# Substitutions in a minibinder against an HTH MerR-type domain

A helical tyrosine, flanked by an arginine and a second tyrosine, marks the site on this HTH MerR-type domain-containing protein that an 80-residue minibinder was modelled against. All structures and affinity changes here were computed, and only experiments could confirm them.

Target sequence: MKIGELARRCGLTAHTLRYYERIGLLPYADRDAGQQRDYDASILVWIEFLHRLKTTGMPIRDMLRYAKLRGTGDATNGERRLLLETHRVAVAARIASLQDSLSVLDAKIAGYGEAEQGLSTHAPVIETESGRPLRARTARAR

Starting binder: SEEAAEEMYSNLMGFLNVIERFGMNREEQLEFFEETGEVFLEGVEELSESQREALREFLAALEAGASLEELRAIARRILQ

Backbone model:
């Protein structure tokens, strides 16, 4: 396919695709008899994979290194594997962090649900475990 | 030359388009420039003085944290 069709399918511009080639994110395309870039359909799979690396938080320097290693050929398979394994560890750590944050959100949401139920019923218990608001310190910050 | 100006413009717009597509913050933008900015040195000697001045302004604005809108406006001056 030509650069215009590829740009349309990827949601990119021809300027962006030429720049991807220039910085090494894409291999240089084969040229047809008219010296126009002619892309194999597999390039769509590659571009999608690059964008997945970005959305999972891979730094641009690692993406550029991965693309360079791929363009060198099969001799770099081990290095490419290690780079992706390192990225996987970072992604797993971010997932764990988000899960912790989600637990905090769940607790706060549950607390608001309890407060609403408390507002609709008479609370027989005196002040919460959080202290004695009446005897608690008044703000004497001045 | 016009060819050098058009090539430079294409490179600047491609750079900004990647920044926008990837949602790069300032630190990521500067890292991206460090990794790929050598492309901007190609053909500089073939630019007019006013075009080189626009390129210097672009790079200074990038370093200063200018918005993508501001950077695109500077890049368009390469073609003028």
């Amino acid at each position: 396919m030509k650069i215009g069709e590829l740009a349309r399918r990827c949601g990119l511009t021809a300027h962006t695709l030429r720049y991807y080639e220039r910085i090494g994110l894409l291999p240089y395309a084969d040229r047809d008899a008219g010296q126009q870039r002619d892309y194999d359909a597999s390039i769509l799979v590659w571009i999608e994979f690059l964008h997945r690396l970005k959305t999972t938080g891979m730094p641009i320097r690692d993406m550029l290194r991965y693309a360079k290693l791929r363009g060198t050929g099969d001799a770099t398979n081990g290095e490419r594997r290690l780079l992706l394994e390192t990225h996987r560890v970072a992604v797993a750590a971010r997932i764990a962090s988000l899960q912790d944050s989600l637990s905090v959100l769940d607790a706060k949401i549950a607390g608001y649900g309890e407060a609403e139920q408390g507002l609709s019923t008479h609370a027989p218990v005196i002040e919460t475990e959080s202290g004695r608001p009446l005897r608690a310190r008044t703000a004497r910050a001045r | 030359s016009e060819e050098a100006a058009e090539e430079m413009y294409s490179n600047l717009m491609g750079f900004l388009n990647v920044i926008e597509r990837f949602g790069m913050n300032r630190e990521e933008q500067l890292e991206f420039f460090e990794e790929t900015g050598e492309v901007f040195l190609e053909g500089v000697e073939e630019l007019s003085e006013s075009q080189r001045e626009a390129l210097r302004e672009f790079l200074a604005a990038l370093e200063a944290g200018a918005s993508l809108e501001e950077l695109r406006a500077i890049a368009r001056r390469i073609l003028q």

That tyrosine, target Y19, lay against binder F15 and F32. Binder helix 1 ran past target H15, R22 and H51, while helix 2 met target I23, I60 and R61. Each round was made from and compared with the current lead, initially the starting binder.

## Round 1: N11→S

N11→S, in binder helix 1, was expected to leave affinity essentially unchanged. Asparagine had packed and hydrogen-bonded against target R22. Serine kept a hydrogen bond and touched target Y19, apparently an even exchange.

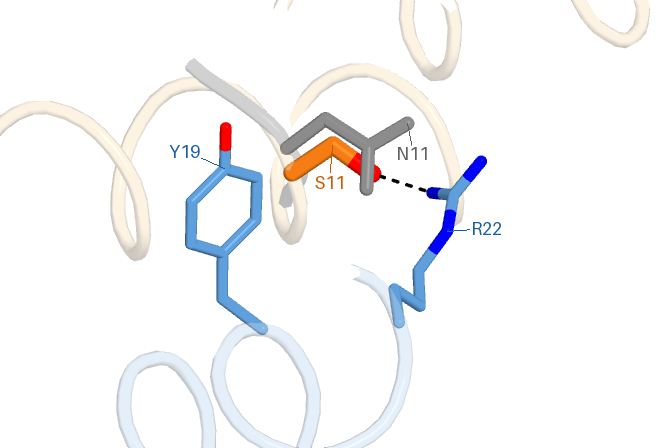
N11→S beside target Y19 and R22, with the old side chain gray, the new one orange and target residues blue. Only one of the repeated predictions is pictured each time, with dashes for its possible hydrogen bonds; a bond that most other predictions lack is treated as absent in the text.

## Round 2: E31→F and E35→L

Together, E31→F and E35→L in helix 2 were expected to reduce affinity. Binder E31 had contacted target I60 and formed a salt bridge with R61, while E35 lay against R61 and L64. The variant could not be placed reliably, so neither its contacts nor each substitution's share could be established.

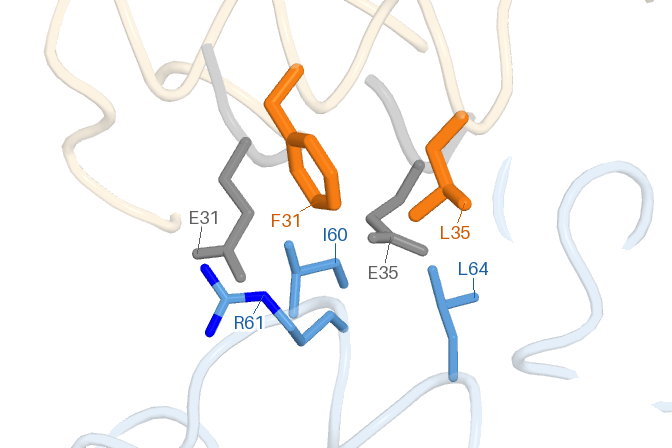
E31→F and E35→L with target I60, R61 and L64.

## Round 3: E31→Q

Predicted affinity held about level with E31→Q. The neutral amide still rested against target R61 but gave up the salt bridge and the I60 contact, suggesting that this charge pair was dispensable.

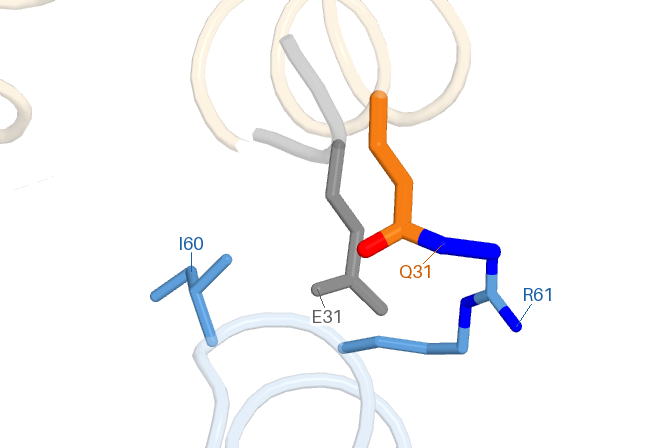
E31→Q with target I60 and R61.

## Round 4: R21→H

R21→H, in helix 1, made no appreciable difference to expected affinity. Arginine had hydrogen-bonded to target H51 and the backbone of C10 and G11, and packed on L12. Histidine lost the bonds to C10 and G11 but kept L12 and H51, and its backbone bonded to target K54, perhaps compensating.

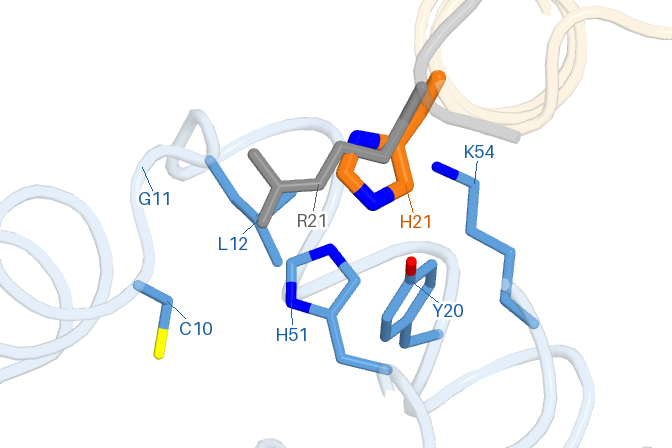
R21→H among target C10, G11, L12, H51 and K54.

## Round 5: E7→P

With E7→P, affinity was expected to stay much the same. Proline abandoned the salt bridge to target R22 and made no lasting contact, so this ion pair early in helix 1 seemed to contribute little.

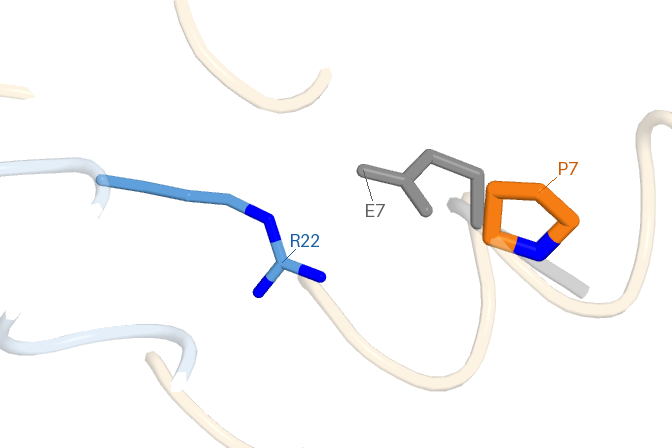
E7→P near target R22.

## Round 6: S10→D and R56→E

The pair S10→D and R56→E was expected to enhance affinity and became the current lead. In helix 1, aspartate preserved serine's hydrogen bond to target H15 and added salt bridges to R18 and R22, although binder E42 lost its own bridge to R22. Position 56, in helix 3, had no stable target contact before or after. A carboxylate between two arginines offered a plausible explanation, but neither substitution was tested alone.

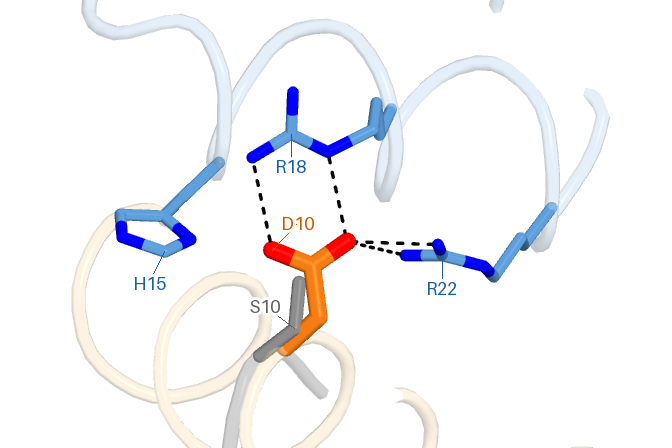
S10→D with target H15, R18 and R22.

## Round 7: D10→N

D10→N was expected to reduce affinity. Similar in size but uncharged, asparagine lost both salt bridges and only grazed target H15. Since binder E56 was still present, this pointed to a real contribution from the charge at position 10.

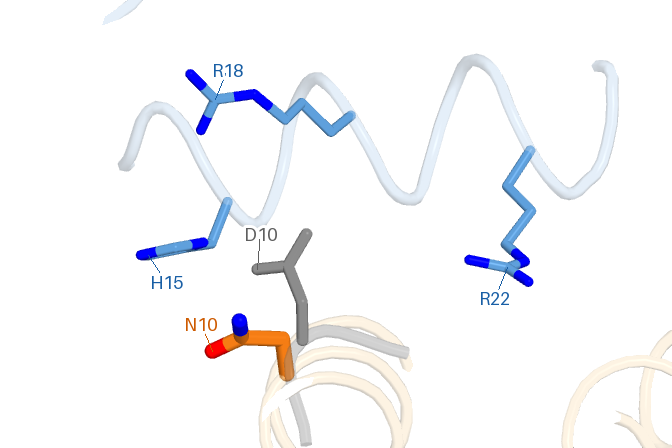
D10→N with target H15, R18 and R22.

## Round 8: F22→Y

A reduction in affinity was predicted for F22→Y, at the end of helix 1. Phenylalanine had packed against target K54, I60 and M63. Tyrosine retained K54 and hydrogen-bonded to target Y20, but left the two hydrophobic residues. Its hydroxyl may have suited this largely nonpolar spot poorly.

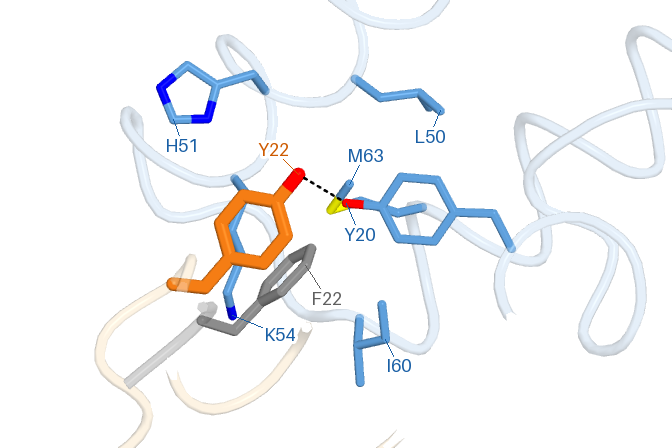
F22→Y among target Y20, H51, K54, I60 and M63.

## Round 9: N11→I

N11→I was expected to enhance affinity greatly and was carried forward with D10 and E56. Isoleucine gave up the hydrogen bond to target R22 and packed against both R22 and Y19. Serine had also reached Y19 without benefit, so the gain probably came from a larger nonpolar surface covering the ring and the arginine's aliphatic stem. Binder F22 also gained target H51 and T55 while losing M63.

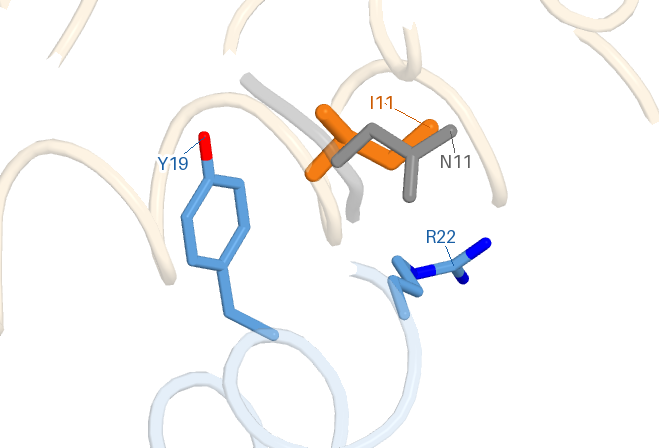
N11→I with target Y19 and R22.

## Round 10: I19→L

Affinity was expected to fall with I19→L, although neither side chain at this helix 1 position steadily touched the target. Binder I11 lost target Y19, F22 lost target H51, and R21 approached the like-charged target K54. Direct contacts did not explain the result; altered packing within the binder may have shifted the helix.

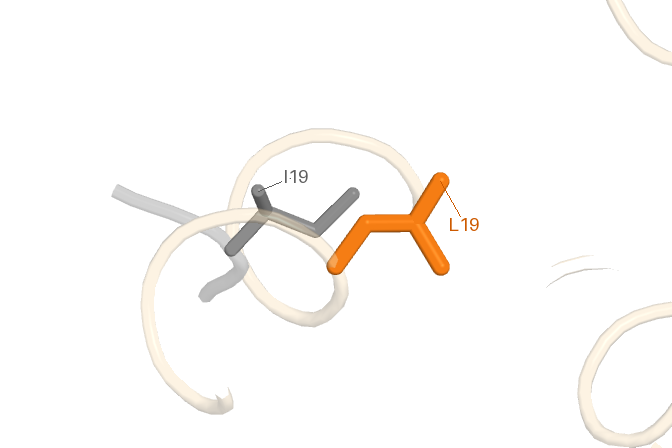
I19→L in the binder, with no target residue close enough to be drawn.

## Round 11: F22→Y and T36→H

Combining F22→Y with T36→H was expected to reduce affinity sharply. Tyrosine exchanged target H51 and T55 for I60 and M63, keeping K54. In helix 2, threonine had packed on target Y19 and I23 and hydrogen-bonded to Y19, whereas histidine kept only I23. Binder I11 also lost Y19. Uncovering that ring may have been costly, but this round could not separate the substitutions.

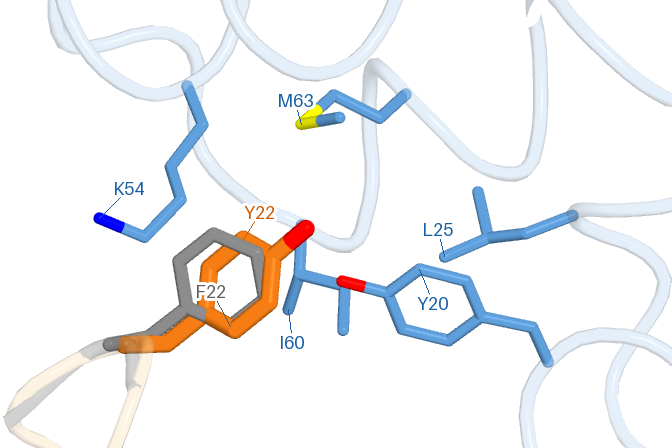
F22→Y with target Y20, L25, K54, I60 and M63, the old binder superimposed on the new pose.

## Round 12: F22→Y

On its own, F22→Y was again expected to reduce affinity, this time severely. Phenylalanine had lain against target H51, K54 and T55, but the variant gave no trustworthy binding geometry. The added hydroxyl thus sufficed for a large predicted loss, leaving the effect of T36→H unresolved.

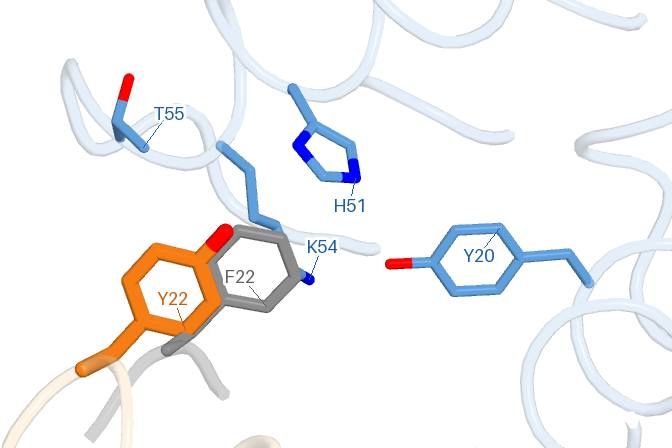
F22→Y with target Y20, H51, K54 and T55.

## Round 13: F32→N

A large drop in affinity was expected from F32→N in helix 2. Phenylalanine had packed against target Y19 and I60. Asparagine kept I60 and hydrogen-bonded to Y19, but binder T36 and V39 stopped packing on that ring, and D10 lost its bridge to target R22. A small amide apparently could not replace the aromatic surface.

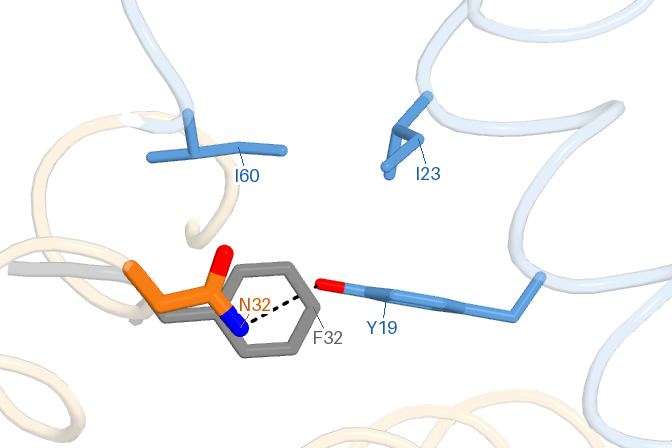
F32→N with target Y19, I23 and I60.

## Round 14: E42→D

E42→D, in the loop after helix 2, was predicted to be roughly neutral for affinity. The shorter acid lost the salt bridge that glutamate made to target R22 in the current lead. Binder E31 meanwhile paired with target R61, possibly offsetting any cost.

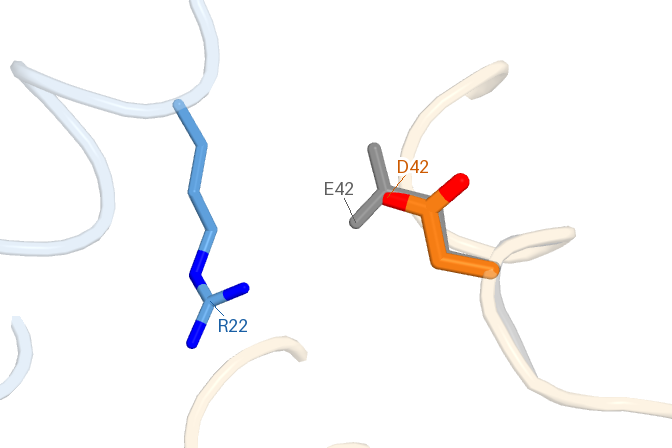
E42→D near target R22.

## Round 15: I11→E

I11→E was expected to reduce affinity substantially. Glutamate formed a salt bridge with target R22 but lost isoleucine's packing on Y19, and binder D10 lost both its bridges. The adjacent acids may have competed, with nonpolar cover sacrificed as well.

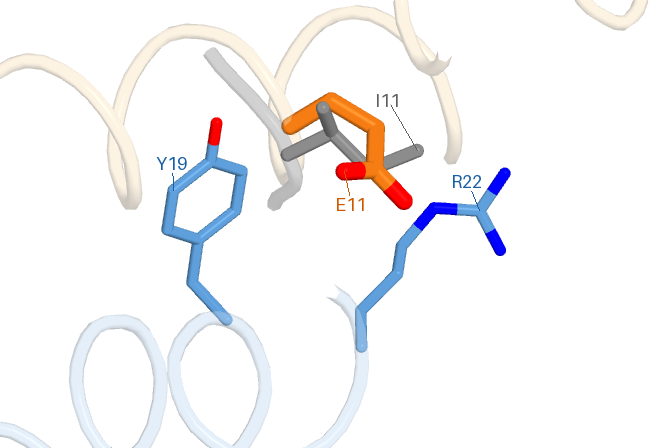
I11→E with target Y19 and R22.

## Round 16: R21→Q

Little change in affinity was expected from R21→Q. Glutamine kept target L12 but lost the H51 contact and the hydrogen bond to the G11 backbone. As with histidine, the arginine appeared replaceable.

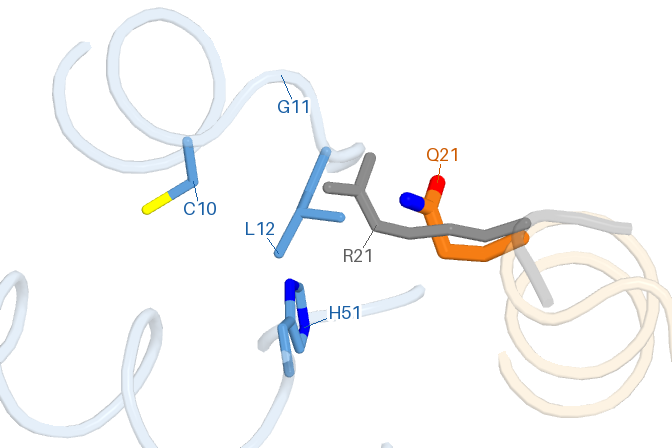
R21→Q with target C10, G11, L12 and H51.

## Final design

The best design was that of round 9, carrying S10→D, N11→I and R56→E. Its interface was modelled with confidence, and its predicted affinity was far above that of the starting binder.

Final binder: SEEAAEEMYDILMGFLNVIERFGMNREEQLEFFEETGEVFLEGVEELSESQREALEEFLAALEAGASLEELRAIARRILQ

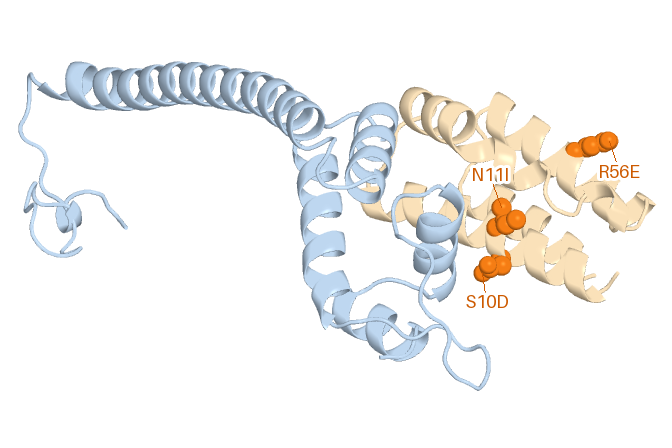
The final complex, with the target pale blue, the binder pale orange and the side chains that differ from the start as orange spheres.

## What the target prefers

The predictions favored nonpolar cover around target Y19, supplied by binder I11 and F32 alongside F15, T36, V39 and F40. They also favored aspartate at binder position 10, between target R18 and R22, and phenylalanine at position 22, against target H51, K54 and T55. Binder positions 7, 21, 31 and 42 each tolerated the loss of a salt bridge or hydrogen bond.

The models argued against neutralizing D10, placing an acid at position 11, adding a hydroxyl to F22 or replacing F32 with a small polar residue. They also disfavored making E31 and E35 hydrophobic together, and changing binder I19 to leucine. New polar bonds did not appear to repay lost hydrophobic packing.